# Editing a minibinder against a VOC family protein

The target was a VOC family protein from Actinomycetes: MTRGLHHIGYWVDNLDAAMAQASELLGVGPFTVLEHIDLGDFRFHGESSGDVSGDLNGDVPGEPATLEHTAAFAAWGPVLLELNVVHRIDPPELRAALGVAPGRVSHVAWTTDDLTAENAHMAAAGCPLLTTSVGGAVANWYGGGPLFGHPIEVHQPPEGVRRFWQSLFDAAP

The starting design was a 73-residue minibinder: MLSLAEFERRLNEKGRELLRGRIDPHIDIEVDPDGDNYTIRFSADDGDDDDDDAFYALIAILVTFYRDYLDDR

Predicted starting complex, target first:
Amino acid sequence: MTRGLHHIGYWVDNLDAAMAQASELLGVGPFTVLEHIDLGDFRFHGESSGDVSGDLNGDVPGEPATLEHTAAFAAWGPVLLELNVVHRIDPPELRAALGVAPGRVSHVAWTTDDLTAENAHMAAAGCPLLTTSVGGAVANWYGGGPLFGHPIEVHQPPEGVRRFWQSLFDAAP
Amino acid sequence: MLSLAEFERRLNEKGRELLRGRIDPHIDIEVDPDGDNYTIRFSADDGDDDDDDAFYALIAILVTFYRDYLDDR
């Protein structure tokens, strides 16, 4: 089964400038901006929680974490471009694990109908679980494993989020 | 033809109407022209987490209104 690229994200330090540069370079637009996203029940799994019986594939609860960010989306051909500016990130280890720095790819992403099955797939592929979130978009982030130098994000989108994604593609000229 | 400010107000009114009685999103919409493109920004006050999916569905509807507005300009 082929996992289709849904979107590719970048960390930026100035969102307005980045949108203008993307429009000039790629011809993308219009952009839709979601300001100050704060992910529901967001957990960081970058560290063993001390008990030896835990499983890194999401069986052990992660530590509460924060990734408050603003995201700008535009259709980029058959995929979405996402530009991200971070407002607050905690703990400091999460910033390092996500590789937050201006101009770097923040993640590549695909969607699934079964995030539990996808967790097993990612573990078998050597892509360790980094974060979980159960509010809103329902998404996990994983280490890029042997292939990527940046995280992978997998969404199990509810119906409203699916409509949101489609509206971004439909907004393109 | 609506001004951008009036369009923004109508989008916020439509948002409140669509979510009446569930959440009050307090959607702030800023439309910034940038050459041949426009940018729409959405922010919402703290809402109940169990209504997040309704918020995303609302955004989808409002993006459609924005596209229709651009087509009419």

The site combined a target strand, Phe31 to Glu35, with a helix beginning near Glu159. The binder's second strand paired with that strand through backbone hydrogen bonds, while its second helix lay along target Gly160, Arg163, Phe164 and Ser167. All structures and outcomes here were computed, and none was checked by experiment.

Each variant carried edits to the baseline, meaning the best binder so far, and was compared with it.

1. R41Y with A60I ranked lower. The variant could not be placed reliably on the target. Binder Arg41 had formed salt bridges with target Asp16 and Glu35, which neutral tyrosine cannot do, and the small Ala60 had rested against target Arg163. Lost charge pairing or added bulk could have been responsible.

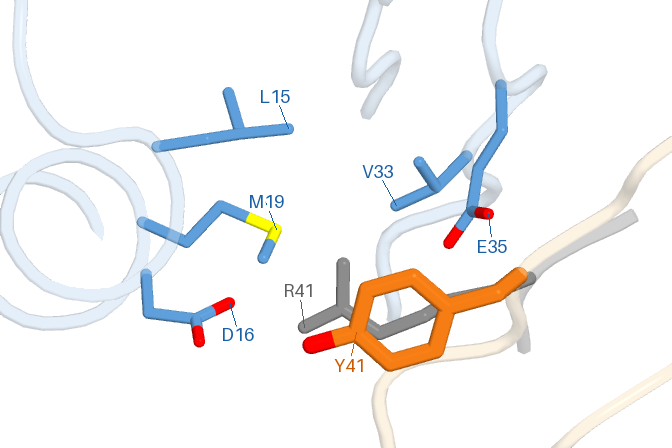
R41Y on the earlier design's pose, near target Asp16, Val33 and Glu35, with the old side chain gray, the new one orange and target residues blue. The close-ups each come from a single predicted structure, whose polar contacts are dashed; the text follows the consensus of the predictions, so the two can differ.

2. D53R and A60T lowered predicted affinity, leaving the binding position uncertain. Binder Asp53 had hydrogen-bonded to the backbone of target Gly160 and Val161. Aspartate suits the exposed amides at the start of a helix and arginine does not, though threonine at 60 may also have contributed.

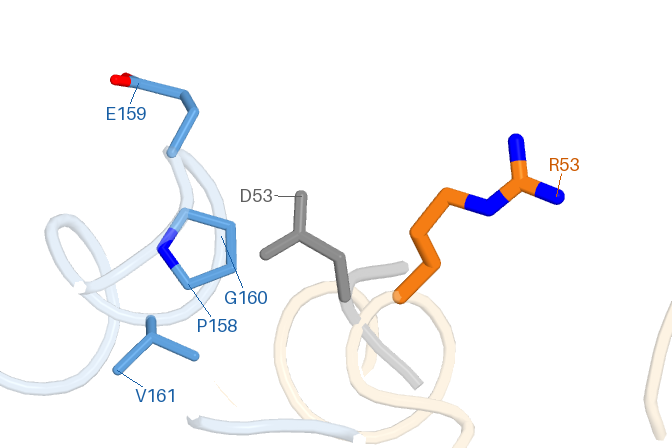
D53R on the earlier design's pose, with target Pro158 to Val161.

3. I40V, S43N and A57Q were predicted to be tolerated, ranking about level with the baseline, which stayed. Binder Val40 kept its backbone pairing with target Val33 but not Phe31, and Asn43 lost a faint contact with target Glu35. The longer Gln57 settled against target Gly160, perhaps offsetting those losses.

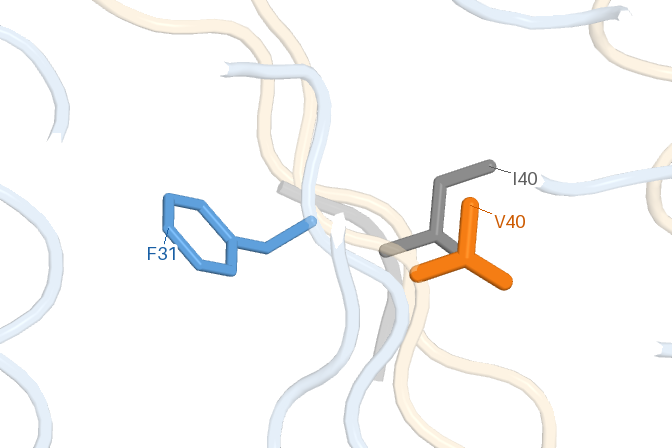
I40V beside target Phe31.

4. Predicted affinity fell with I23V, N37L and I59Q, and no dependable pose emerged. Binder Ile23 had made no lasting target contact, and Asn37 had only grazed the region around target Pro30. Ile59 had leaned on target Phe164, so putting polar glutamine against that ring was one plausible cost.

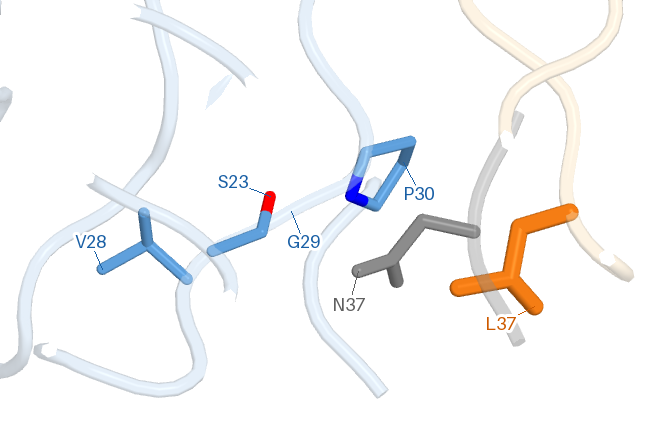
N37L on the earlier design's pose, with target Ser23, Val28, Gly29 and Pro30.

5. N37H plus R41E ranked higher and became the baseline. The binder's His37 ring lay against target Met19, Phe31 and Val33. Strand pairing changed too: binder Tyr38 gained hydrogen bonds to target Thr32 and Val33, while Phe42 lost its backbone bonds. These gains apparently outweighed replacing Arg41's salt bridges with a negative charge beside target Glu35.

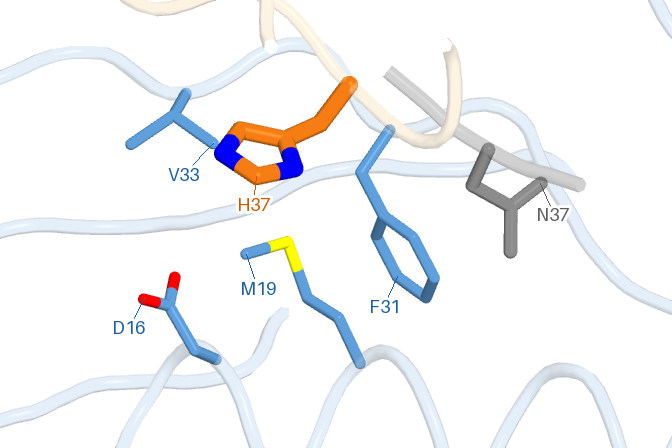
N37H with the old binder laid onto the new pose, near target Asp16, Met19, Phe31 and Val33.

6. D52S with A60P was predicted to be severely damaging, and the complex could not be modelled with confidence. Serine removed a like charge near target Asp38, which by itself might have helped. Proline, however, lacks the amide hydrogen a helix needs, and may have distorted the binder opposite target Arg163.

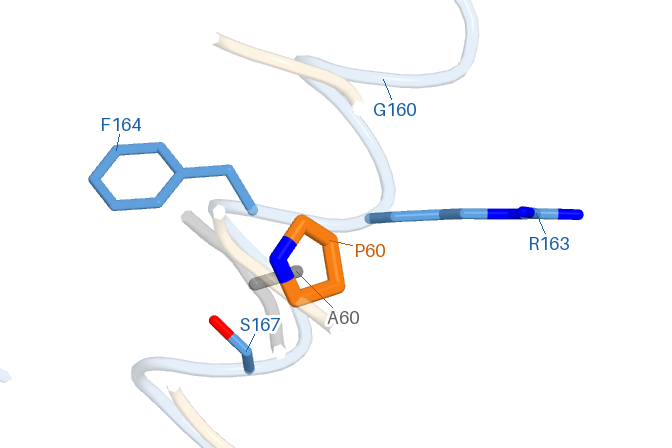
A60P with target Gly160, Arg163, Phe164 and Ser167.

7. The variant carrying H37N, T39V and D71R ranked lower, with no trustworthy pose. It gave up the binder histidine that had covered a hydrophobic target patch, and the hydroxyl of Thr39, which had sat against target Val33 and Glu35. Binder Asp71 had made no regular contact, so its role was unclear.

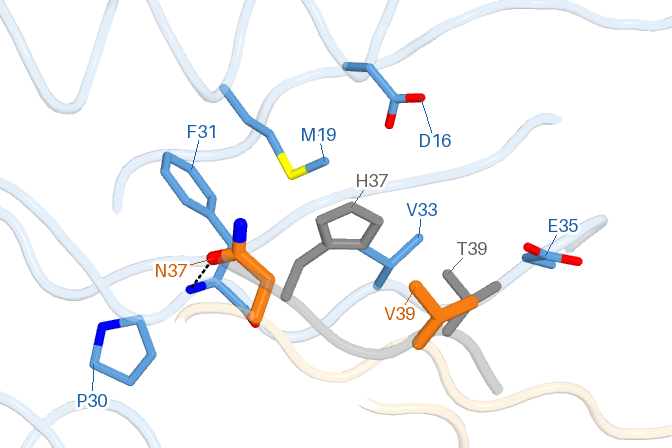
H37N and T39V with target Met19, Phe31, Val33 and Glu35.

8. I59M, A60G and Y66L sharply reduced predicted affinity, and the pose became uncertain. Binder Ile59 had touched target Leu34 and Phe164, Ala60 had met target Arg163, and Tyr66 had rested on target Pro30. More flexible residues and the loss of a ring may have loosened this helix face.

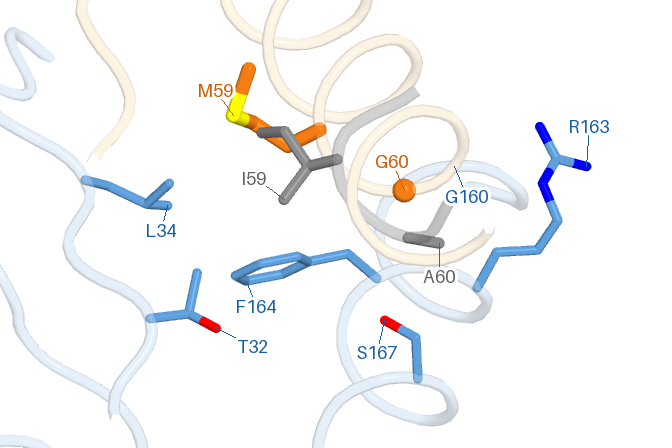
I59M and A60G with target Leu34, Arg163 and Phe164.

9. Predicted affinity rose with E41R and D50A, and both were carried forward. Restored binder Arg41 replaced repulsion with salt bridges to target Asp16 and Glu35, and Phe42 regained backbone pairing with target Val33, although Tyr38 let go of target Thr32. Position 50 made no lasting contact before or after, making arginine the likelier cause.

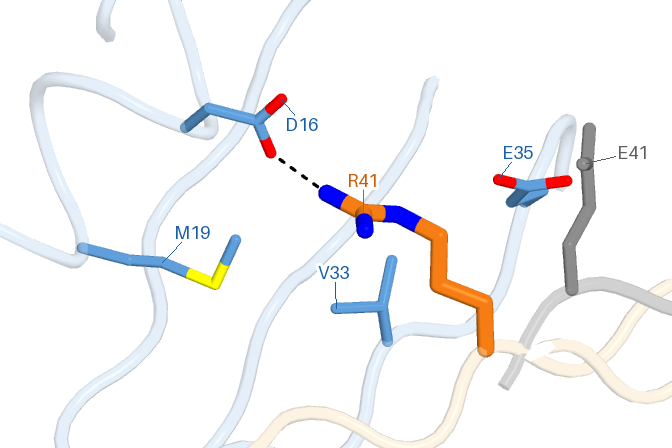
E41R with the old binder laid onto the new pose, near target Asp16, Met19, Val33 and Glu35.

10. On this new baseline, H37N with T39V ranked lower. Binder His37 had been touching target Gly29, whereas asparagine found no regular partner. Val39 kept target Met19 but lost Val33, and binder Tyr56 came away from target Gly160. Thinner contact on both strand and helix may explain the drop.

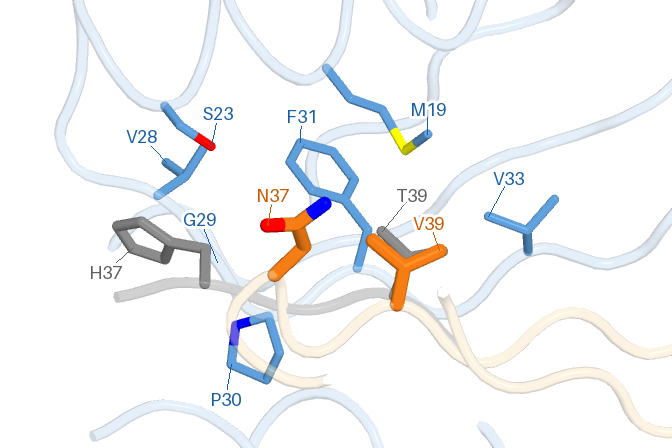
H37N and T39V with target Met19, Gly29 and Val33.

11. H37N, D49P and D52N were predicted to be damaging together. Binder Asn37 only brushed the target around Gly29, and Pro49 scarcely reached target Gly136. Asn52 stayed against Gly136 but lost the hydrogen bond that aspartate had made to its backbone, possibly loosening the binder's loop.

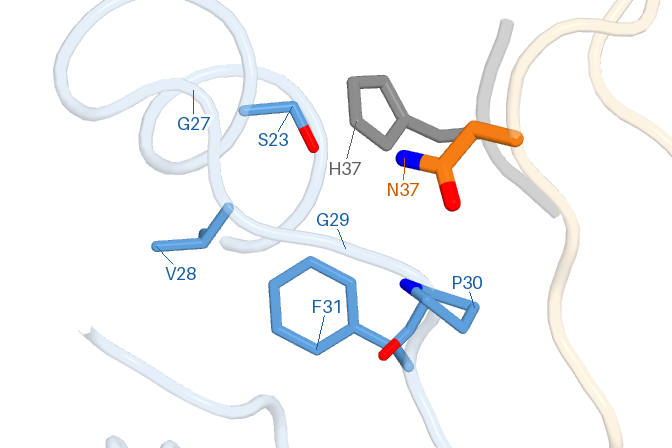
H37N with target Ser23 and Gly27 to Phe31.

12. Predicted affinity was much lower with R41N and A57Q, and no convincing pose was found. Asparagine is too short and uncharged to reproduce binder Arg41's salt bridges with target Asp16 and Glu35. Since A57Q had appeared in tolerated variant 3, suspicion fell mainly on position 41.

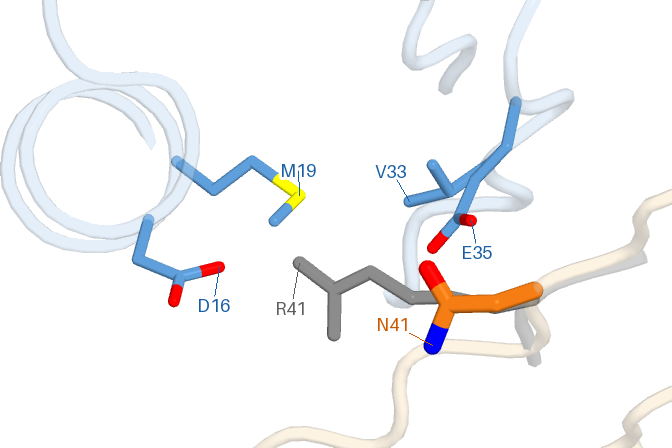
R41N with target Asp16, Met19, Val33 and Glu35.

13. F42L and I61W ranked far lower, leaving the binder without a reliable placement. Its Phe42 had covered target Thr32 and Leu34, a surface that the smaller leucine may have filled poorly. Binder Ile61 had only skimmed target Arg163, but a bulky tryptophan could have crowded that edge or disturbed the fold.

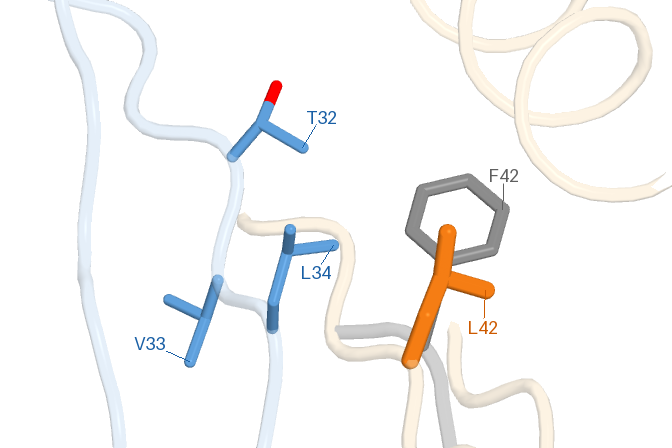
F42L with target Thr32, Val33 and Leu34.

14. With H37N, D49P and I61E, predicted affinity rose greatly, and the variant became the baseline. The pose shifted: binder Asn37 hydrogen-bonded to target Phe31's backbone and Tyr38 to target Thr32 and Val33, while Arg41 lost its bridge to target Asp16. Variant 11 had shared the first two edits, suggesting that adding Glu61 or keeping Asp52 mattered. Glu61 could complement target Arg163's charge, but it made only slight contact, leaving its role unexplained.

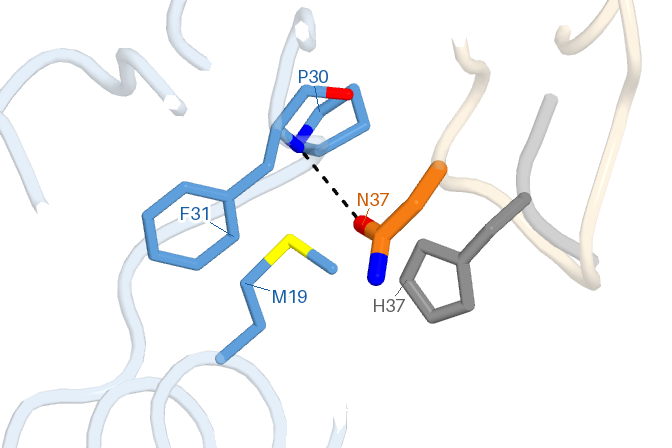
H37N with the old binder laid onto the new pose, near target Met19, Pro30 and Phe31.

15. D34K with A57E was predicted to be strongly damaging. Binder Lys34 removed a like charge near target Asp16 without gaining a partner, and Glu57 pressed against target Gly160. Binder Val63 lost target Phe164 and Leu168, and Phe42 lost target Glu35. Those losses may have outweighed a new hydrogen bond from binder Arg67 to target Asp170's backbone.

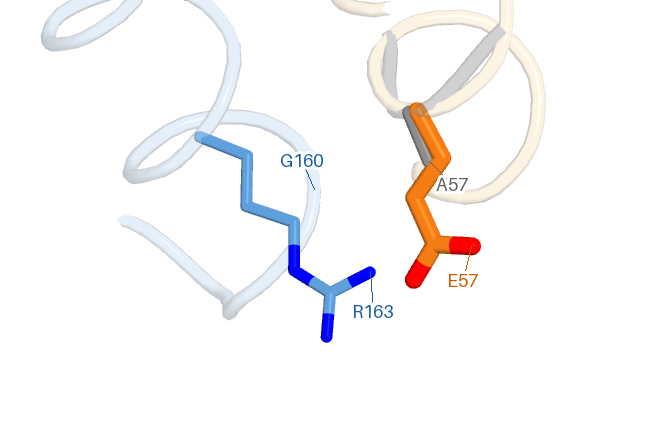
A57E with target Gly160 and Arg163.

16. Predicted affinity fell steeply with D52N and F55L. Binder Asn52 moved closer to target Gly136, while position 55 had no lasting target contact with either side chain. The pose shifted, restoring binder Arg41's bridge to target Asp16 but breaking the hydrogen bonds from Asn37 to target Phe31 and Tyr38 to target Thr32. The edits may have acted through the binder's own shape.

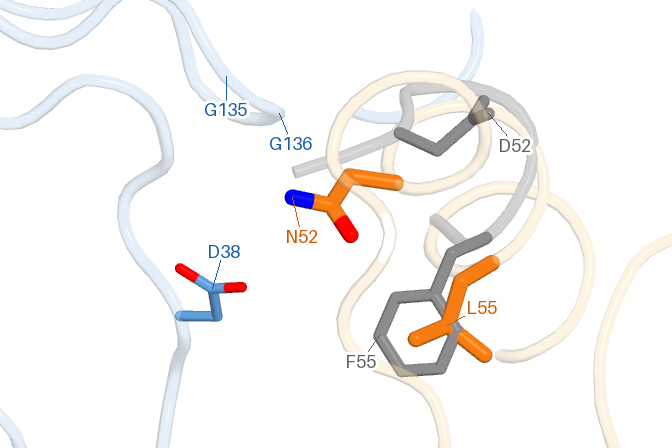
D52N and F55L with target Asp38, Gly135 and Gly136.

17. S43T, D52N and A60G ranked much lower. Binder Thr43 gained a hydrogen bond to target Glu35, but Asn52 merely skirted the target's loops and Gly60 lost alanine's snug contact with target Arg163. The pose shifted with the same strand trade as in variant 16, hinting that their shared D52N was involved.

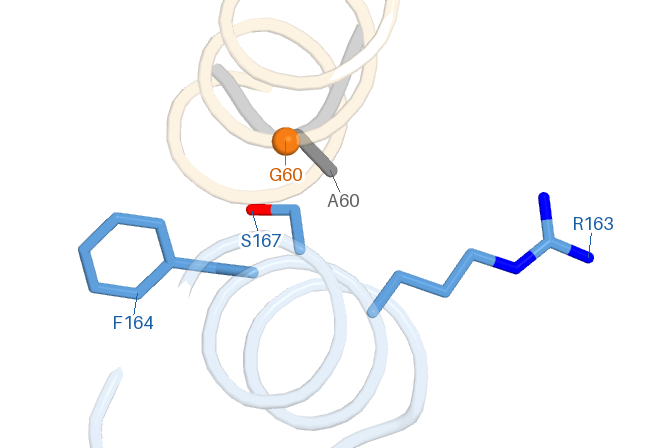
A60G with target Arg163, Phe164 and Ser167.

18. Y56L with A60L caused a large fall in predicted affinity, and no pose could be trusted. Binder Tyr56 had spanned target Gly136, Gly160, Val161 and Phe164, a reach leucine probably could not match. Leucine at 60 also added bulk where alanine had fitted against target Arg163.

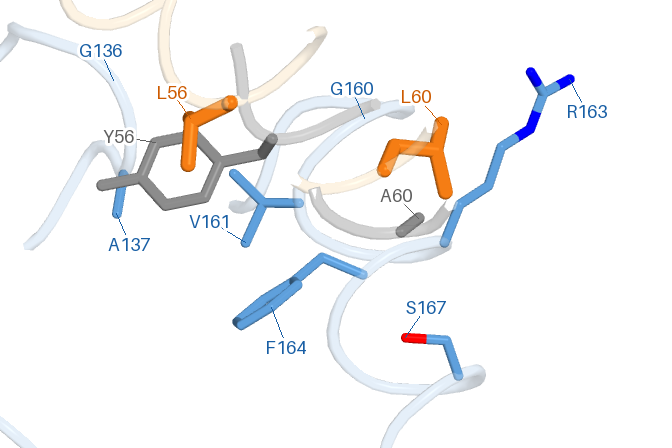
Y56L and A60L with target Gly136, Gly160, Val161, Arg163 and Phe164.

The best design was variant 14: MLSLAEFERRLNEKGRELLRGRIDPHIDIEVDPDGDNYTIRFSADDGDPADDDAFYALIAELVTFYRDYLDDR

It ranked far higher than the start and had a confidently predicted interface. Positions 37 and 41 had returned to their original residues, leaving D49P, D50A and I61E as the net edits. None made substantial target contact, so their benefit was probably indirect.

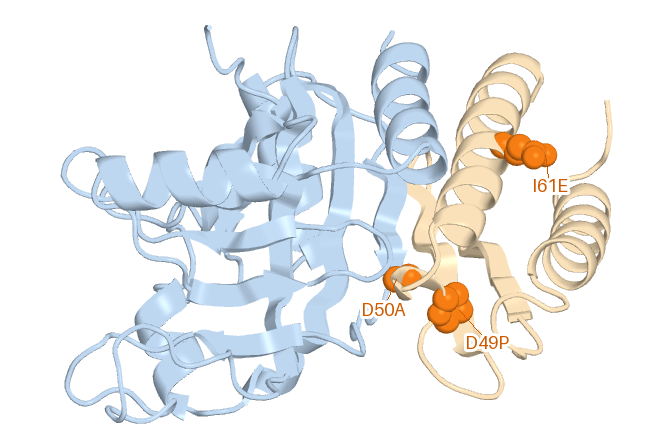
The final complex, with the target pale blue, the binder pale orange and side chains that differ from the start as orange spheres.

The predictions favored a binder strand paired with target Phe31 to Glu35. In the best pose, binder Asn37 and Tyr38 supplied hydrogen bonds, Ile40 and Phe42 covered target Leu34, and positively charged Arg41 met target Glu35. Histidine also served at 37, so the preferred residue there seemed to depend on the pose. In the binder's loop, Asp48 and Asp51 bonded to the backbone of target Asp38 and Gly40, respectively.

On the binder's helix, the predictions favored Asp53 at the start of the target helix, aromatic Tyr56 and hydrophobic Ile59 and Val63 around target Phe164, and small Ala60 against target Arg163. They argued against neutral residues at 41, smaller side chains at 42 or 56, and replacing Asp52 or Ala60. Because every variant combined edits, these preferences remained inferences.